# Substitutions in a nanobody directed at an M23 peptidase domain

The target was a peptidase M23 domain-containing protein from Pseudomonadota, possibly represented here by a single domain.

Target sequence: MQWLWPTQGTLLERFDPSDVTRKGIKIGGSAGQAVKAAEAGDVVYAGSGLLGYGRLIIIKHNQNYLSAYGHNRKLLVKEGDRVAKGARIAEMGSKGTGGAMLHFEIRRNGVPMDPLKVVRPSS

Starting nanobody sequence: EVQLVESGGGLVQPGRSLTLSCAASGSISSLDIMGWYRQAPGKQRELVAAIVLTFEFYADSVKGRFTISRDNAKNSIYLQMNSLRPEDTALYYCARARPSDYERLYWGQGTQVTVSS

Structure prediction before any mutation:
Amino acid sequence: MQWLWPTQGTLLERFDPSDVTRKGIKIGGSAGQAVKAAEAGDVVYAGSGLLGYGRLIIIKHNQNYLSAYGHNRKLLVKEGDRVAKGARIAEMGSKGTGGAMLHFEIRRNGVPMDPLKVVRPSS
Amino acid sequence: EVQLVESGGGLVQPGRSLTLSCAASGSISSLDIMGWYRQAPGKQRELVAAIVLTFEFYADSVKGRFTISRDNAKNSIYLQMNSLRPEDTALYYCARARPSDYERLYWGQGTQVTVSS
């Protein structure tokens, strides 16, 4: 399974399984830039921010995998939508007053995993 | 109609721990947002922690000290509060938002937490 890098930008923060605050990666970019579905799936959550995540999307890809896309300023999808791999699902926002970034997580069987094991940054 | 009942509040010294419980009278979906809010005297009610599916979210002021968890078999959620500070003193509410309208919150009656020496 080869996942798409979900947005243009540089890696700002890596996954750390021992740190409860680092259960994904952060990718820096510009406010308003496209955020794309890393894999095809069904949108199971698309809503106003849960604490520090801004507008959030969660996609169910199959019985084993979920992905989450946080800090968005605008959502382009809603619960119940099915999306193709690479579909534009949101516009990048920021965490609080910080610079523009995407928070990206993958869960396998409910457990956080390092997205870099299945996604390669474009070079 | 699902009712939410909080318990576990009390008076504790700074640096100590408490566990809050919220029992629902019926089934809660994994797609429900379950959360803990708190309201100190003279302040607005603020979201402390939330859980949906397997994703947990925390206010910056409590990250690393508080943990939200869910036990689906007991239709309950919990808030483990460690390293309590006087500024954590508040009335703590359990809250639910359904997938049909995540902006509409359903509330418990609240449980008081007081952190004082």

The site comprised target strand residues, including V44, Y45, I58, L66, A68 and R107, and loop residues, including G49 to Y53, E79 and G110. The starting binder engaged it mainly through CDR2, with support from CDR1, CDR3 and the framework. Numbering is sequential along each chain and follows no antibody scheme.

No binder was made or assayed; all structures and outcomes were computed. Each round modified the running best, initially the starting nanobody.

## 1. Y58V+A59I

Against the target, the Y58V+A59I variant was predicted to perform on par with the running best. Neither new CDR2 side chain made a lasting contact, and the marginal contact of A59 with target L51 disappeared. Binder I33 and F57 gained contacts along the target's G49 to G52 loop without evident benefit, and the pair was not retained.

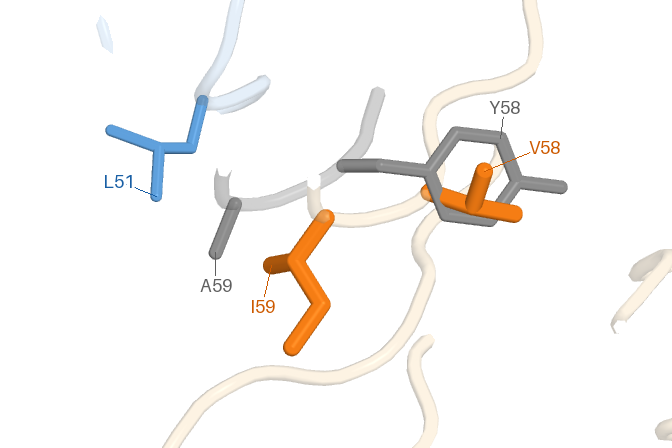
Y58V+A59I is shown near target L51, with old side chains in gray, new ones in orange and the target in blue. The close-ups each come from a single predicted structure, whose polar contacts are dashed; the text goes by what most predictions agree on, which may be fewer bonds.

## 2. L31I+F55Y

Once L31I+F55Y was introduced, the modelled interaction weakened. Binder L31 had rested against target V44, and binder F55 against target I58, L66, A68 and R107. The variant could not be placed reliably, so its contacts were unknown. An added hydroxyl might suit the largely nonpolar surroundings of F55 poorly, but neither substitution was isolated, and both were dropped.

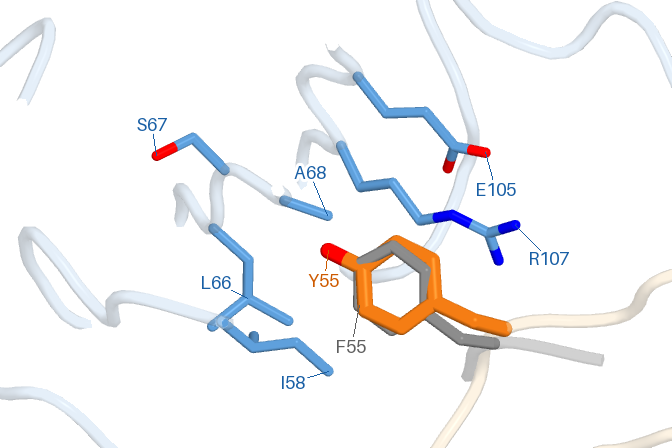
F55Y is shown among target I58, L66, S67, A68, E105 and R107.

## 3. L53I

As a variant of the running best, L53I was predicted to be about as effective a binder. This CDR2 side chain moved from target V44 and I58 to L66, apparently trading one hydrophobic contact surface for a comparable one. Leucine was kept.

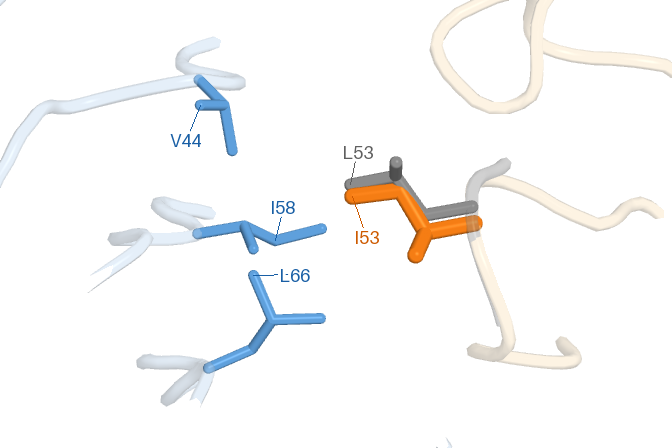
L53I is shown with target V44, I58 and L66.

## 4. F57A

The F57A variant was computed to perform much like the running best. In CDR2, phenylalanine had contacted target L50, Y53 and L56; alanine met L50, L51 and Y53, while binder V52 settled against target L50. The aromatic ring thus appeared dispensable, although F57 stayed.

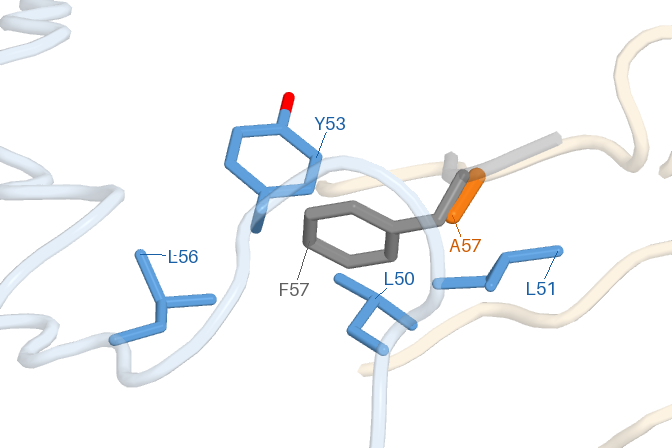
F57A is shown with target L50, L51, Y53 and L56.

## 5. V52I

With V52I introduced, the predicted interaction strengthened. Valine in CDR2 had only grazed target Y45, L50 and I58, whereas isoleucine lay against Y45, and binder L53 gained contact with target L66. The extra carbon probably helped fill a hydrophobic gap. V52I was carried forward.

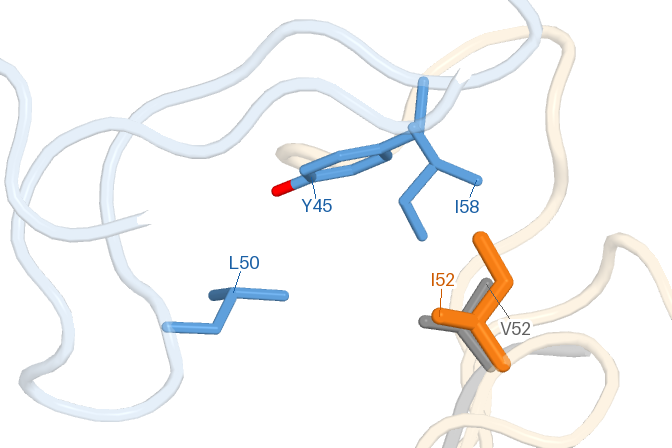
V52I is shown with target Y45, L50 and I58.

## 6. P99R

As a variant of the running best, P99R was a stronger predicted binder. The CDR3 proline had made no persistent contact, but arginine formed a salt bridge with target E79, which binder Y102 ceased to touch. Binder E56 also paired with target K23, and binder L53 contacted target I58. A long, positive side chain reaching the E79 carboxylate plausibly explained the gain, and P99R was retained.

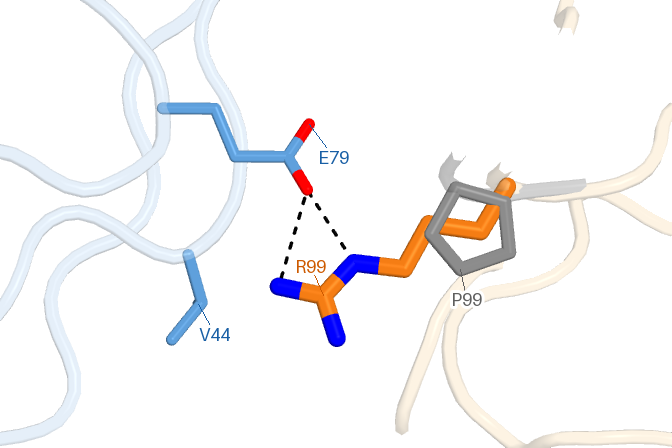
P99R is shown with target V44 and E79.

## 7. I33M+F55L

Against the target, I33M+F55L was predicted to perform far worse than the running best. In CDR1, methionine kept target L50 but lost Y45. Leucine at binder position 55 kept target I58, A68 and R107 but lost L66, S67 and E105, and binder F57 parted from target L51. Reduced surface coverage at either substituted position could have been responsible, and the pair was discarded.

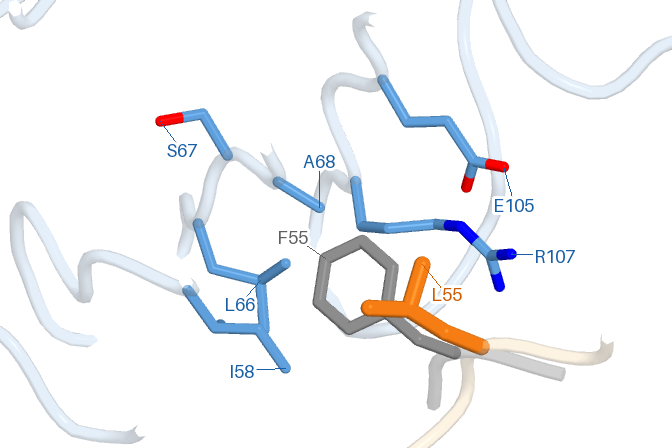
F55L is shown among target I58, L66, S67, A68, E105 and R107.

## 8. I52L+E103R

Once I52L+E103R was introduced, the computed interaction strengthened. Leucine reached target L50 and I58 as well as Y45, whereas CDR3 position 103 had no stable contact before or after. The binder shifted: its I33 met target G49, its T54 hydrogen-bonded to the target G110 backbone, and its F55 exchanged target L66 and S67 for Y53. A better leucine fit was the likelier explanation, though a charge effect from R103 could not be excluded. Both substitutions were carried forward.

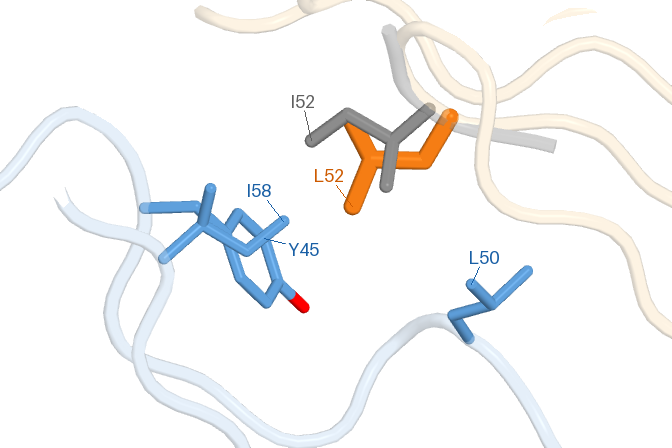
I52L is shown with target Y45, L50 and I58.

## 9. L52I+E56K

Relative to the running best, L52I+E56K was a much weaker binder in the prediction. Restoring isoleucine removed the contacts with target L50 and I58, leaving Y45. In CDR2, E56 had skimmed target Y53, and lysine only skimmed Y53 and R107. The contacts implicated position 52, but this round alone could not separate it from the charge reversal. Neither substitution was kept.

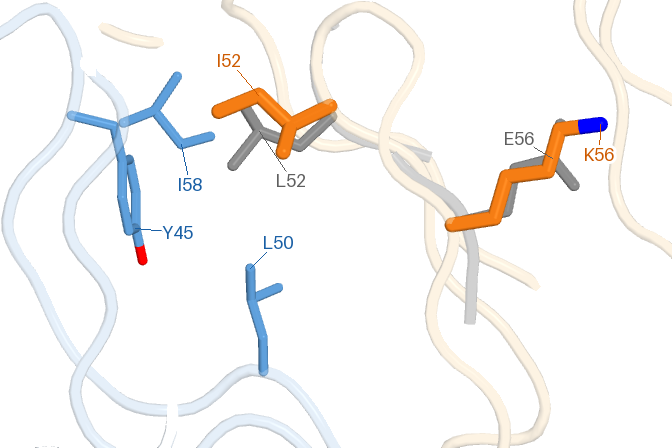
L52I+E56K is shown with target Y45, L50 and I58.

## 10. R99Y

The R99Y variant was predicted to perform far worse than the running best. Tyrosine still lay against target E79 but could not form the salt bridge, suggesting that charge mattered more than contact alone. Arginine remained.

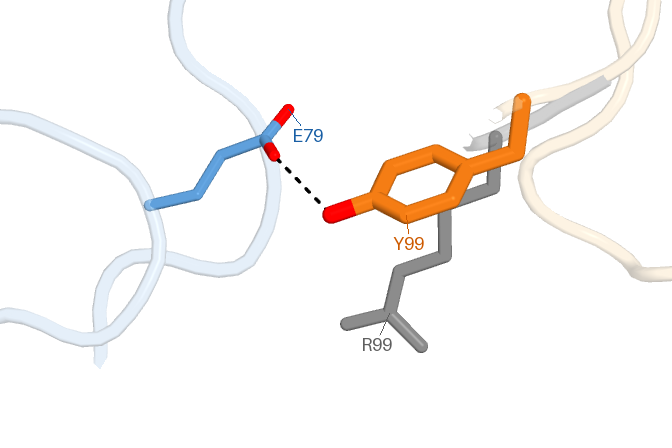
R99Y is shown with target E79.

## 11. I51L

After I51L was introduced, the modelled interaction persisted essentially unaltered. Both isomers at this CDR2 position merely brushed target L50, consistent with a peripheral role. The substitution was not adopted.

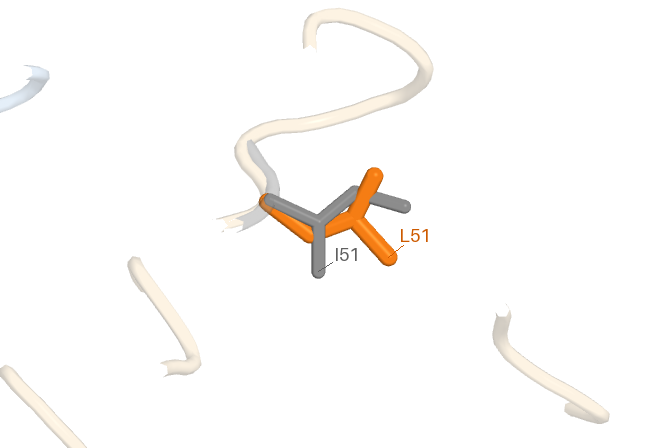
I51L is shown with no target residue near enough to be drawn.

## 12. R99V

As a variant of the running best, R99V was a weaker predicted binder. The short, neutral valine lost the salt bridge to target E79, and binder I33 lost contact with target L50. This again supported a role for the charge pair, although the contacts did not explain why valine cost less than tyrosine. R99 was kept.

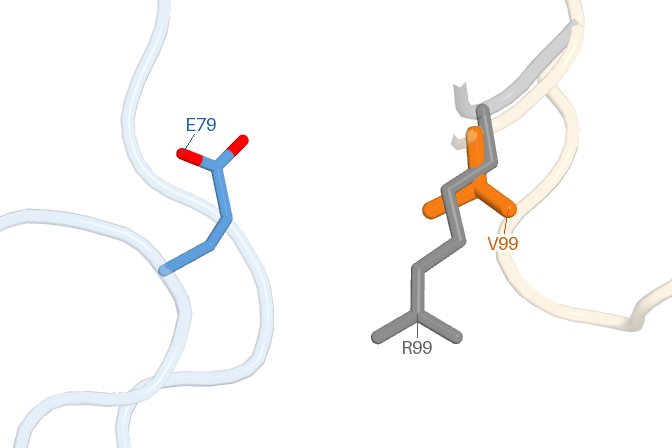
R99V is shown with target E79.

## 13. E56K

Against the target, E56K was computed to perform on par with the running best. Either side chain made only glancing contact with target Y53. Binder F55 gained target L66, while binder T54 lost its backbone hydrogen bond to target R107. Tolerance of the charge reversal pointed to L52I as the main liability in round 9. The running best was unchanged.

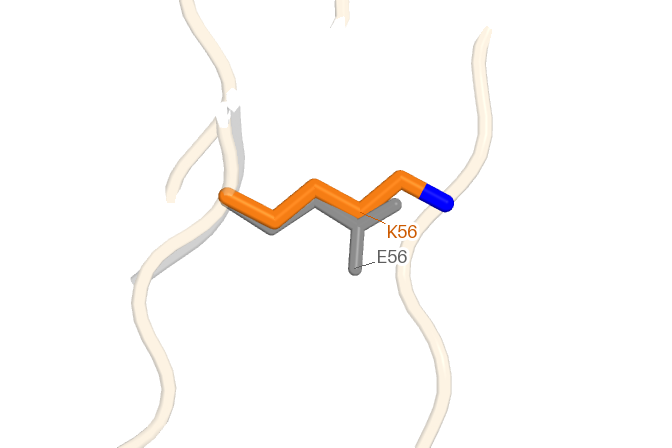
E56K is shown with no target residue close enough to appear.

## 14. A50V+T54V

Once A50V+T54V was introduced into CDR2, the predicted interaction weakened sharply. V50 pressed against target L50, which alanine had scarcely reached, and binder I33 lost that residue. V54 kept the backbone hydrogen bond to target R107 but, lacking a hydroxyl, lost threonine's other hydrogen bonds to R107 and the G110 backbone. Lost polar bonding, crowding at position 50 or both could have contributed. The pair was discarded.

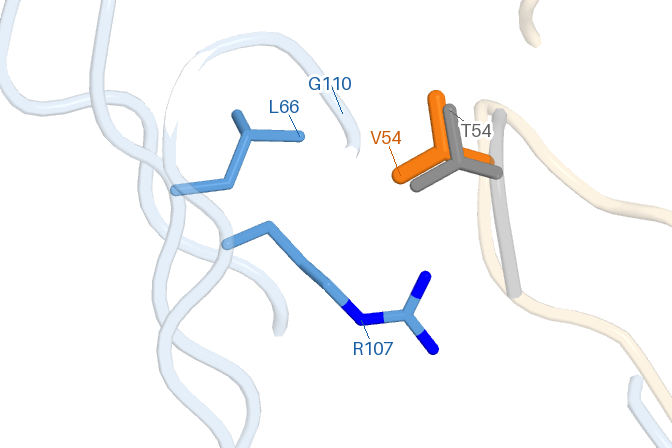
T54V is shown with target L66, R107 and G110.

## 15. A50Y

As a variant of the running best, A50Y was predicted to be a much weaker binder. Unlike alanine, tyrosine lay closely against target L50 and L51 and hydrogen-bonded to the backbone of G49, L50 and L51. However, binder L52 lost target I58, and framework K63 lost target T21. The bulky ring may have disturbed neighbouring contacts worth more than those it added. Alanine stayed.

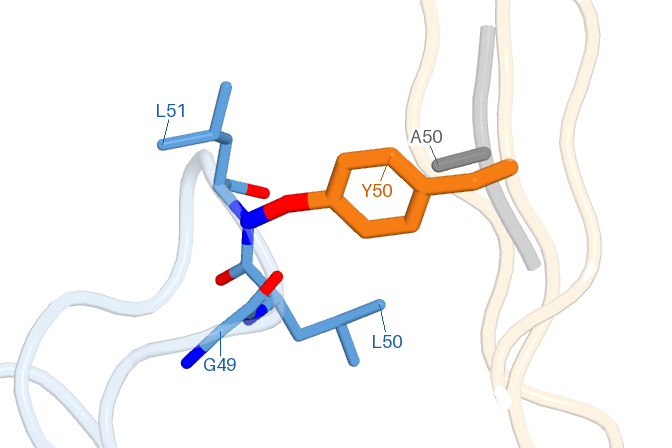
A50Y is shown with target G49, L50 and L51.

## 16. L52M

Against the target, L52M was predicted to perform far worse than the running best. Methionine retained target Y45 and L50 but lost I58. Its flexible, unbranched chain presumably fitted this patch less well than leucine, and it was not retained.

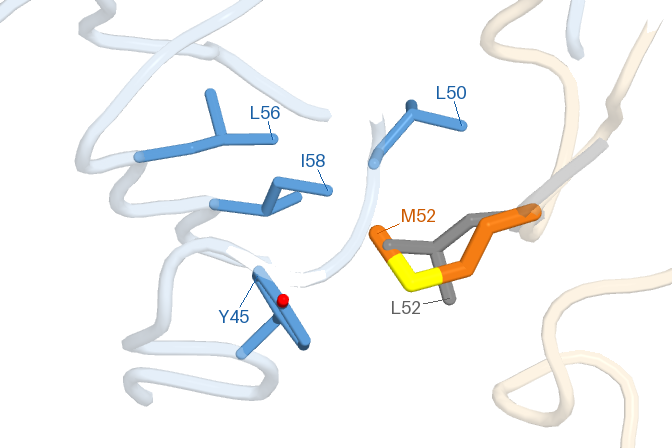
L52M is shown with target Y45, L50, L56 and I58.

## Final design and target preferences

The best design arose in round 8 and carried V52L+P99R+E103R relative to the start. It was predicted to bind far better than the starting nanobody, with a confidently modelled interface.

Final sequence: EVQLVESGGGLVQPGRSLTLSCAASGSISSLDIMGWYRQAPGKQRELVAAILLTFEFYADSVKGRFTISRDNAKNSIYLQMNSLRPEDTALYYCARARRSDYRRLYWGQGTQVTVSS

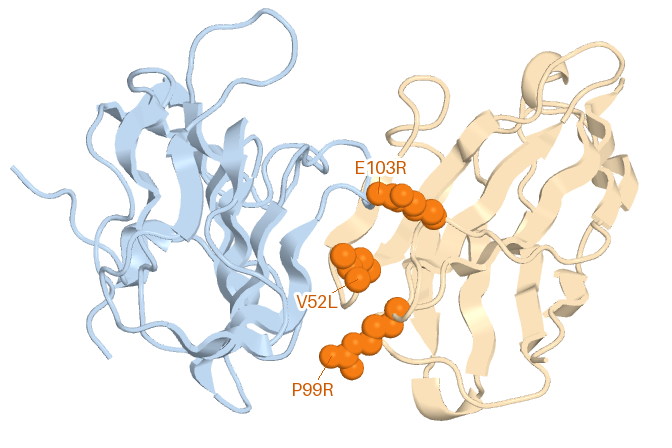
The final complex is shown with the target in pale blue, the binder in pale orange and side chains that differ from the start as orange spheres.

The predictions favored a hydrophobic CDR2 core flanked by specific polar contacts. Binder position 52 did best with leucine, which spanned target Y45, L50 and I58 as valine, isoleucine and methionine did not. Position 99 did best with a long, positive arginine paired with target E79. The favored design also kept the T54 hydroxyl beside target R107 and G110, the F55 ring over target I58, A68 and R107, and the branched I33 against target L50, although these positions were varied only in paired substitutions. R103 likewise lacked independent support.

Binder positions 51, 53 and 56 to 59 tolerated the substitutions tried, without predicted gain. The predictions disfavored neutral replacements for R99, other hydrophobic shapes in place of L52, and a bulky ring at position 50, even when it added contacts.